The target is an EthD domain-containing protein from Herpotrichiellaceae: MATKQKVLRVSMYLKRNPNLTEEEFNHYWSHVHGPLVRPLVEKYGILKYTQYHTSSAVQQSTMAAWPELKALDVTPYDGVAEFLVRDNVEGIKRSRDDPFFVEKVRPDEEKFFDVKGMAWTIGWEEVYVLDGKIVSDEEAWRHAP

The starting design is a 70-residue minibinder: EEEEEEEEFDEELLDRISEIAEEIFEYWKNGHDFSDFDKELLERYLEIAKNNEFYDYYEEILEEALEKLQ

Here is the predicted structure of the unmutated complex.
Amino acid sequence: MATKQKVLRVSMYLKRNPNLTEEEFNHYWSHVHGPLVRPLVEKYGILKYTQYHTSSAVQQSTMAAWPELKALDVTPYDGVAEFLVRDNVEGIKRSRDDPFFVEKVRPDEEKFFDVKGMAWTIGWEEVYVLDGKIVSDEEAWRHAP
Amino acid sequence: EEEEEEEEFDEELLDRISEIAEEIFEYWKNGHDFSDFDKELLERYLEIAKNNEFYDYYEEILEEALEKLQ
Repeated sequence: MATKQKVLRVSMYLKRNPNLTEEEFNHYWSHVHGPLVRPLVEKYGILKYTQYHTSSAVQQSTMAAWPELKALDVTPYDGVAEFLVRDNVEGIKRSRDDPFFVEKVRPDEEKFFDVKGMAWTIGWEEVYVLDGKIVSDEEAWRHAP
Repeated sequence: EEEEEEEEFDEELLDRISEIAEEIFEYWKNGHDFSDFDKELLERYLEIAKNNEFYDYYEEILEEALEKLQ
């Protein structure tokens, strides 16, 4: 029987490099930078890596279809990089100490987002519905992939 | 089977493909003529991306460059 398990989520909130448009930022992140990160995520046992692209165009079209959302604040960030780990952040820390990260990935970050303006959160994630299906207490920790 | 060969991740290859991806991005951003790119090299990297999960996210940007190259 599966037991309920919490996963730790680290989220990095990004502001695009001021030299890029939103389209350029999203294109670079998806097609140049993201693929550099994937092998390190796998190497160090990070459970999940996602990019959340918070395009103003998607927000505007959503608010046009759902006007009540205009009464709510919008965050000042252009995207969120999220990492899930099982028990602690050691995998993330070790990935950032890896020579490939130091020599290639870290310098590449500065090409598309404002590293000094980055914010972050760390907390527990619990999954209640996955792929449109209710996750029961007996299956709660299956939110990991 | 786990005994089947795992594709070995090659950091040097990743570095090379990513550099090409970055160049493609810069040409796209600045409106440069893509004819400067080596078509055979792009086709080779696209074949790698199509067949190897470690590089498959580069497929789209490589296809974009090849389309613009003619």

The site is mostly helical, running along the target from E23 to K43 and taking in F100, K104 and D108, plus a few loop residues. The binder meets it with its first and third helices and the loop leading into each. All structures and effects described here are model predictions, untested by experiment. Each round makes replacements in the parent, the best binder so far, and is judged against it.

Round 1 makes the replacement S18->H in the first helix, where serine lies against target L36 and hydrogen-bonds to target K104. The variant scores above the parent and takes its place. Histidine keeps the L36 contact, reaches target V32 and D108, and moves its hydrogen bond to D108. The ring probably helps by covering more nonpolar surface while still offering a polar partner.

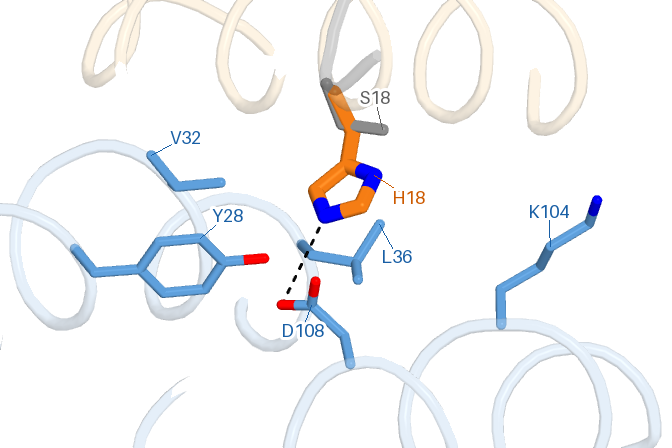
S18->H near target V32, L36, K104 and D108, with the old side chain gray, the new one orange and target residues blue. Each close-up shows one of several predicted models, with close polar atoms joined by dashes; the text follows the consensus of the predictions, so the two can differ.

Round 2 combines E11->Q and K68->R. Binder E11 rests on target F100, close to the like charge of D98, while binder K68 has no lasting target contact. Computed binding goes down sharply, and the parent stays. Glutamine still touches F100, and arginine finds no partner. Binder Y58 loses a hydrogen bond and binder I61 a contact, but neither replacement obviously accounts for so large a drop.

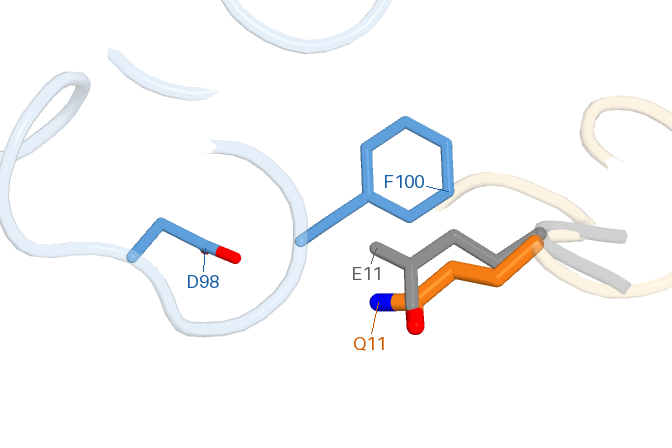
E11->Q beside target D98 and F100.

Round 3 brings L14->K, E22->D and K29->A to the first helix. Leucine sits among target L36, P39 and F100; glutamate touches target Y28 and forms a salt bridge with K111, near the acidic D108; lysine lies along target L20 and E24. This set scores far below the parent and is discarded. The binder can no longer be placed reliably. A charge in the nonpolar patch around position 14 is a plausible cause, though any of the three could contribute.

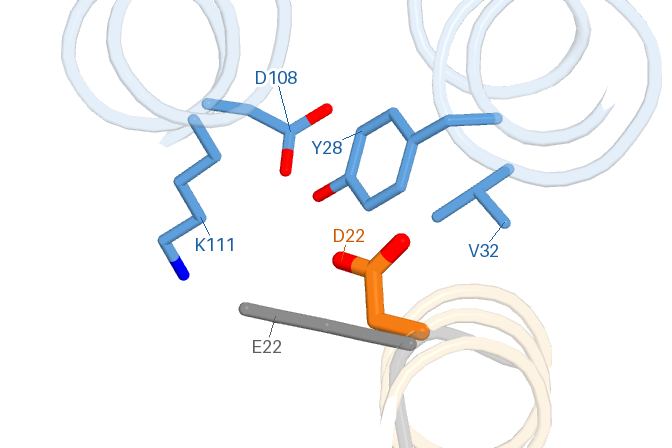
E22->D overlaid on the parent's pose, with target Y28, V32, D108 and K111.

Round 4 pairs F54->Y with Y58->F. Binder F54, in a loop, only grazes target E42; binder Y58, in the third helix, contacts target V32 and P35 and hydrogen-bonds to the V32 backbone. The pair is expected to enhance affinity, and both are carried forward. Y54 now lies against target P39 and E42 and hydrogen-bonds to E42, while F58 retains only P35. A hydroxyl may be more useful beside the carboxylate, but the two effects cannot be separated.

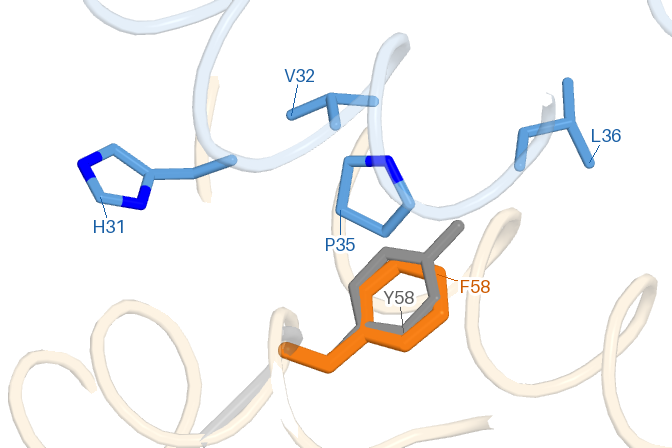
Y58->F with target H31, V32, P35 and L36.

Round 5 tries E11->Q, K29->R and Y57->V. The old residues touch, respectively, target F100, target L20 and E24, and target P35 and R38. Computed binding goes down, so none is kept. Arginine gains a salt bridge to target E24 and a hydrogen bond to the N19 backbone, while glutamine and valine keep their predecessors' partners. Extra polar contacts evidently do not guarantee a better design; valine's poor fit to helices may offset them.

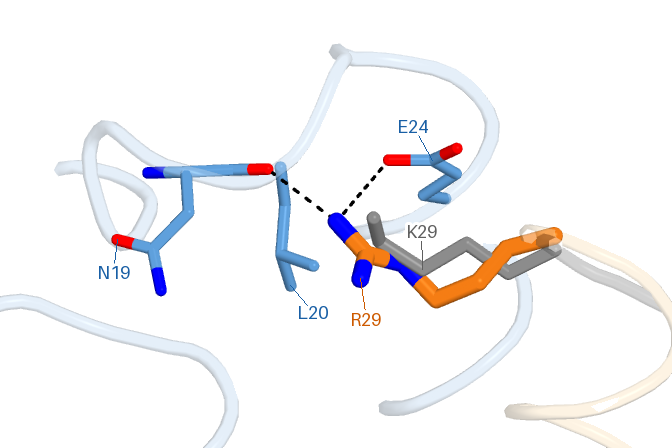
K29->R with target N19, L20 and E24.

Round 6 tests E11->Q alone, at the position resting on target F100 near D98. It scores level with the parent, which is retained. The F100 contact survives, and removing the like charge brings no evident benefit. This suggests that the losses in rounds 2 and 5 involve the accompanying replacements.

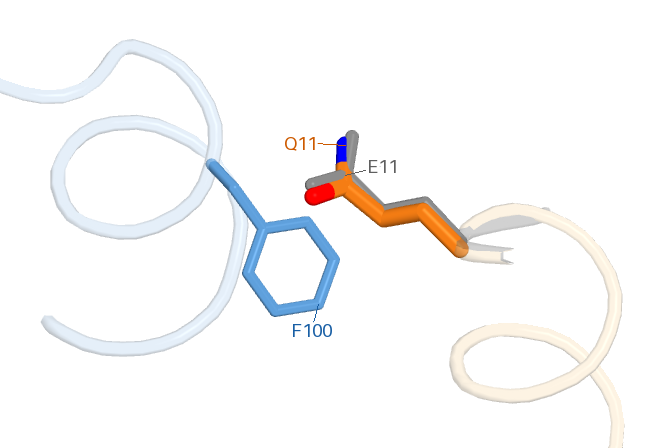
E11->Q against target F100.

Round 7 makes F25->L in the first helix, where the ring lies against target E24, H27 and Y28. The replacement is expected to reduce affinity greatly and is dropped. No dependable pose emerges. Leucine is hydrophobic too, but probably lacks the broad, flat face that suits the target's histidine and tyrosine rings.

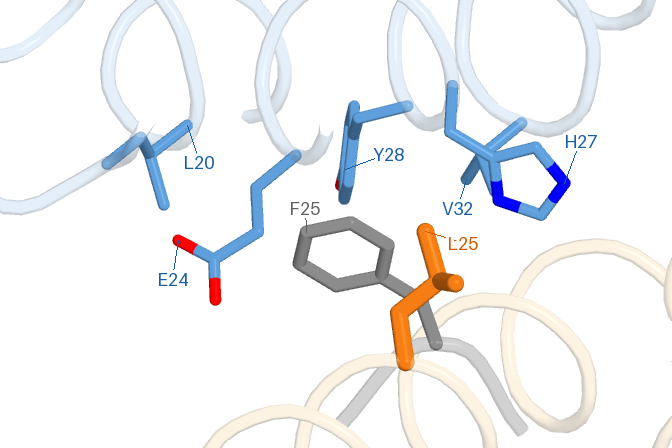
F25->L with target L20, E24, H27, Y28 and V32.

Round 8 applies F25->W to the same ring, with the same three target neighbors. Computed binding is essentially unchanged, and phenylalanine stays. Tryptophan preserves those contacts, adds target L20 and V32, and hydrogen-bonds to the target's E24 backbone. Aromatic character seems to matter here more than extra size.

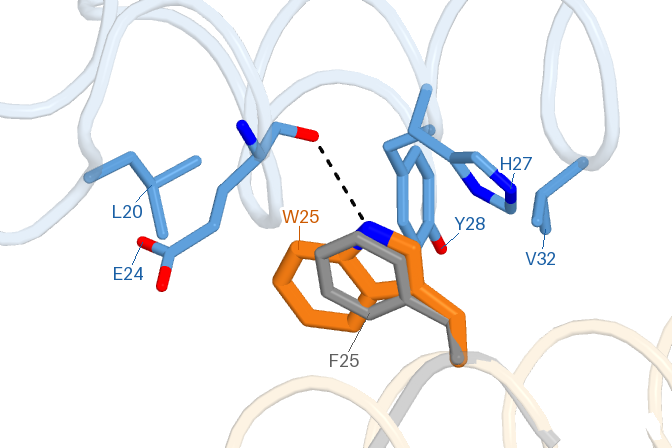
W25, from F25->W, among target L20, E24, H27, Y28 and V32.

Round 9 combines E22->A, D56->S and Y57->G. Binder E22 contacts target Y28 and pairs with K111 near D108, binder D56 forms a salt bridge with target R38, and binder Y57 covers target P35 and R38. The variant scores above the parent and becomes the new one. Alanine and glycine only brush the target, and serine hydrogen-bonds to R38. Elsewhere, binder F9 gains target L40 and K43, and binder D15 gains F100. Smaller side chains may let the helices settle better, or losing the repulsion from D108 may help; no single replacement can be credited.

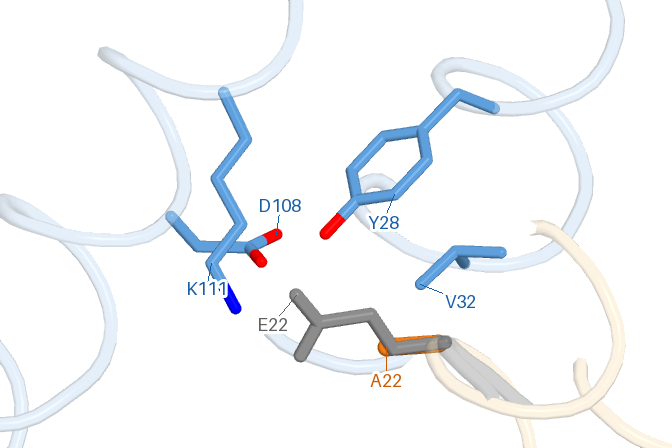
E22->A with target Y28, V32, D108 and K111.

Round 10 introduces L14->Q, E53->Q and F58->Y. Leucine contacts target L36, P39 and F100, the glutamate's backbone hydrogen-bonds to target R38, and phenylalanine rests on target P35. Together they are expected to reduce affinity, and the parent stands. Positions 53 and 58 keep those contacts. Q14 gains a hydrogen bond to the target's P35 backbone but loses F100, again suggesting that this patch prefers a nonpolar side chain.

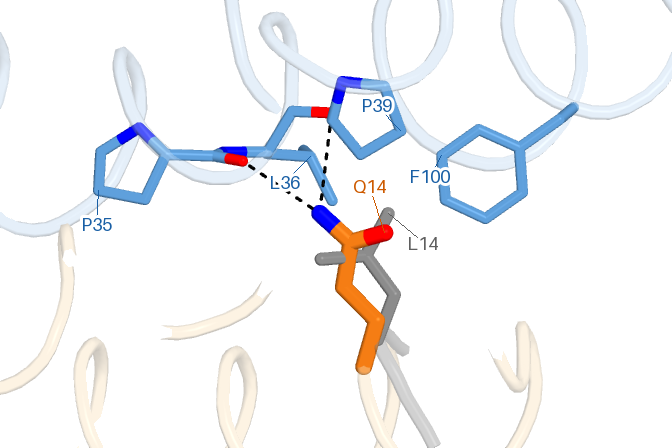
L14->Q among target P35, L36, P39 and F100.

Round 11 makes F9->G, E11->I and A21->N. Binder F9 reaches from its loop to target P39, L40 and K43, while binder E11 touches target F100 and binder A21 touches target V32. Computed binding goes down steeply, and the set is rejected. Glycine has no stable contact, isoleucine keeps F100, and asparagine only skims target H31 and V32. Losing the ring is the most visible cost, although the other replacements may share the blame.

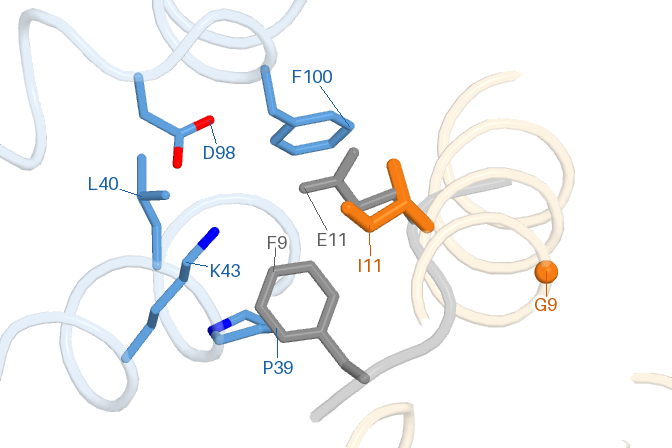
F9->G and E11->I with target P39, L40, K43, D98 and F100.

In round 12, E11->S, F25->R and I61->T replace the residues on target F100, on target E24, H27 and Y28, and on target H31, respectively. The result scores far below the parent and goes no further. The binder shifts: S11 hydrogen-bonds to target K104, R25 moves to target H31, T61 loses contact, and F9 migrates to target P99, F100 and K104. Removing the aromatic at position 25 may release the helix from its original seat.

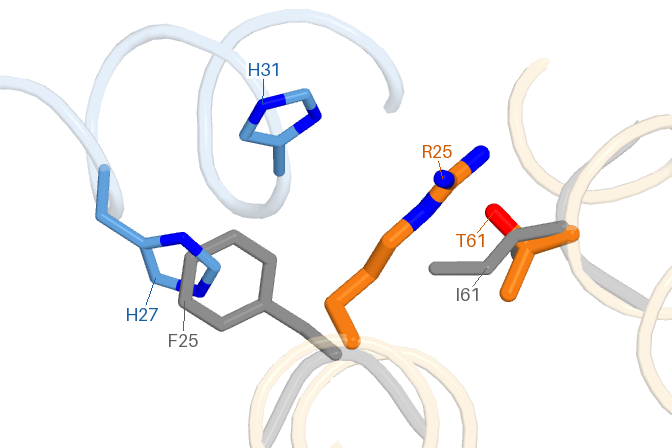
F25->R and I61->T near target H27 and H31, with the parent overlaid on the variant's pose.

Round 13 joins A21->K, at the contact with target V32, to F25->L, at the contact with target E24, H27 and Y28. A large reduction in affinity is expected, so the parent remains. The binding pose is uncertain. Since F25->L did this alone in an earlier parent, little can be learned about the lysine.

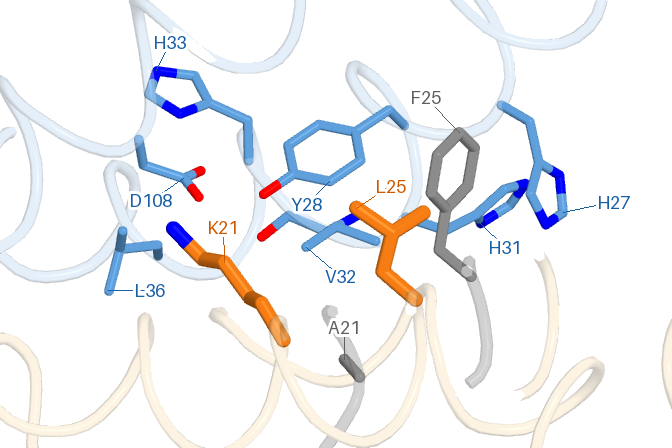
A21->K and F25->L overlaid on the parent's pose, near target H27, Y28, H31 and V32.

Round 14 tries H18->N, F25->R and E64->D. Histidine contacts target V32, L36 and D108, phenylalanine contacts target E24, H27 and Y28, and glutamate just reaches target H27. Computed binding goes far down, and all three are set aside. The model finds no convincing placement, plausibly because the first helix gives up two interface rings at once.

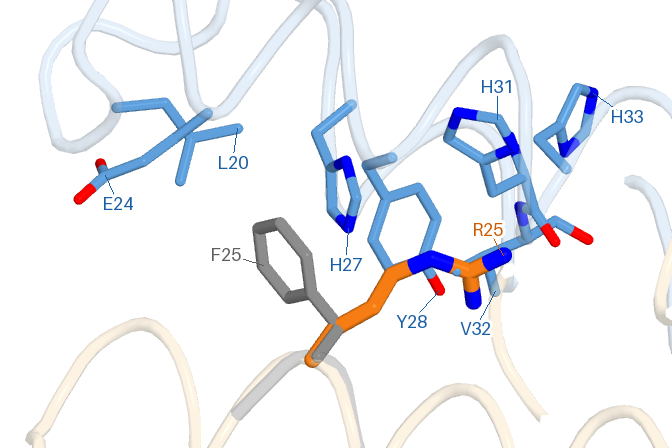
F25->R overlaid on the parent's pose, near target E24, H27, Y28 and H31.

Round 15 makes E19->D, shortening a first-helix residue that only grazes target K104. The variant scores about the same and is not adopted. Aspartate makes no persistent contact. The contacts that binder F9 and D15 gained in round 9 also vanish, so they seem to count for little.

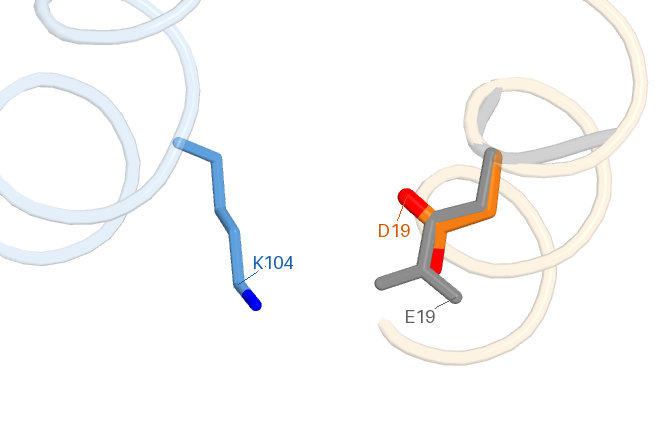
E19->D near target K104.

Round 16 makes G57->I in the third helix, where glycine lightly touches target H31, P35 and R38. The replacement is expected to reduce affinity strongly, and glycine stays. Isoleucine lies against P35 and R38, so the contacts alone do not explain the loss. Tyrosine was accommodated here earlier, and both valine and isoleucine appear in weaker-scoring variants, so branching near the backbone may be the difficulty.

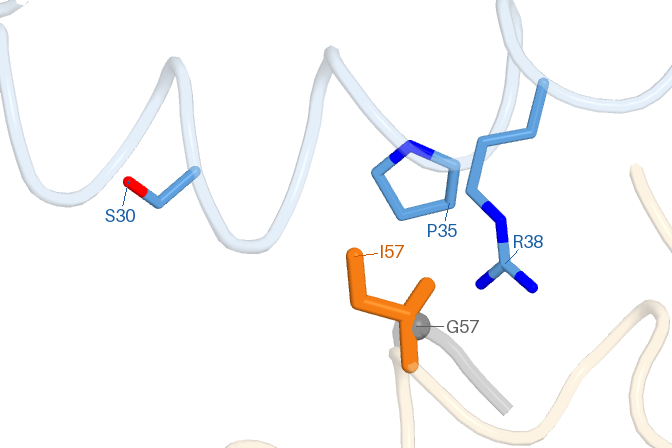
G57->I with target S30, P35 and R38.

The best design comes from round 9 and carries S18->H, E22->A, F54->Y, D56->S, Y57->G and Y58->F. It scores far above the starting design, with a confidently predicted interface.

Its sequence is: EEEEEEEEFDEELLDRIHEIAAEIFEYWKNGHDFSDFDKELLERYLEIAKNNEYYSGFEEILEEALEKLQ

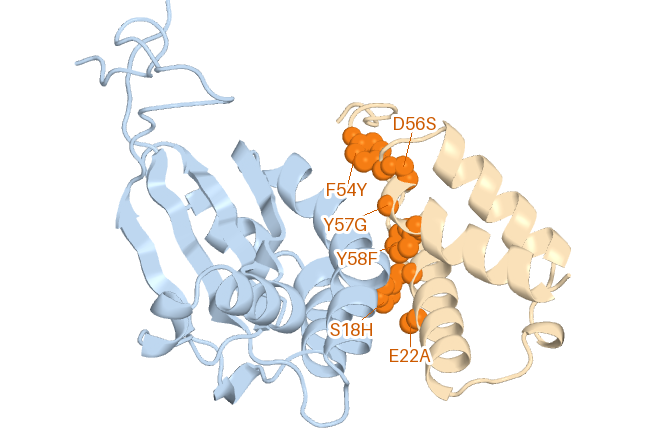
The final complex, with the target pale blue, the binder pale orange and the side chains that differ from the start as orange spheres.

For this target, the predictions favor an aromatic at binder position 25, against target H27 and Y28, and histidine at 18, spanning target V32 and L36 and bonding to D108. Less directly, they support leucine at 14 and phenylalanine at 9 on the nonpolar surface around target P39. As groups, they favor Y54 with F58, facing target E42 and P35, and small residues at binder positions 22, 56 and 57. Binder W28 on target H27 and the salt bridge from binder D15 to target K104 persist in the final design but are never varied.

The predictions argue against nonaromatic residues at 25, isoleucine at 57 and, more tentatively, polar residues at 14 or glycine at 9. Neutralizing binder E11, shortening binder E19 or enlarging the ring at 25 brings no computed gain.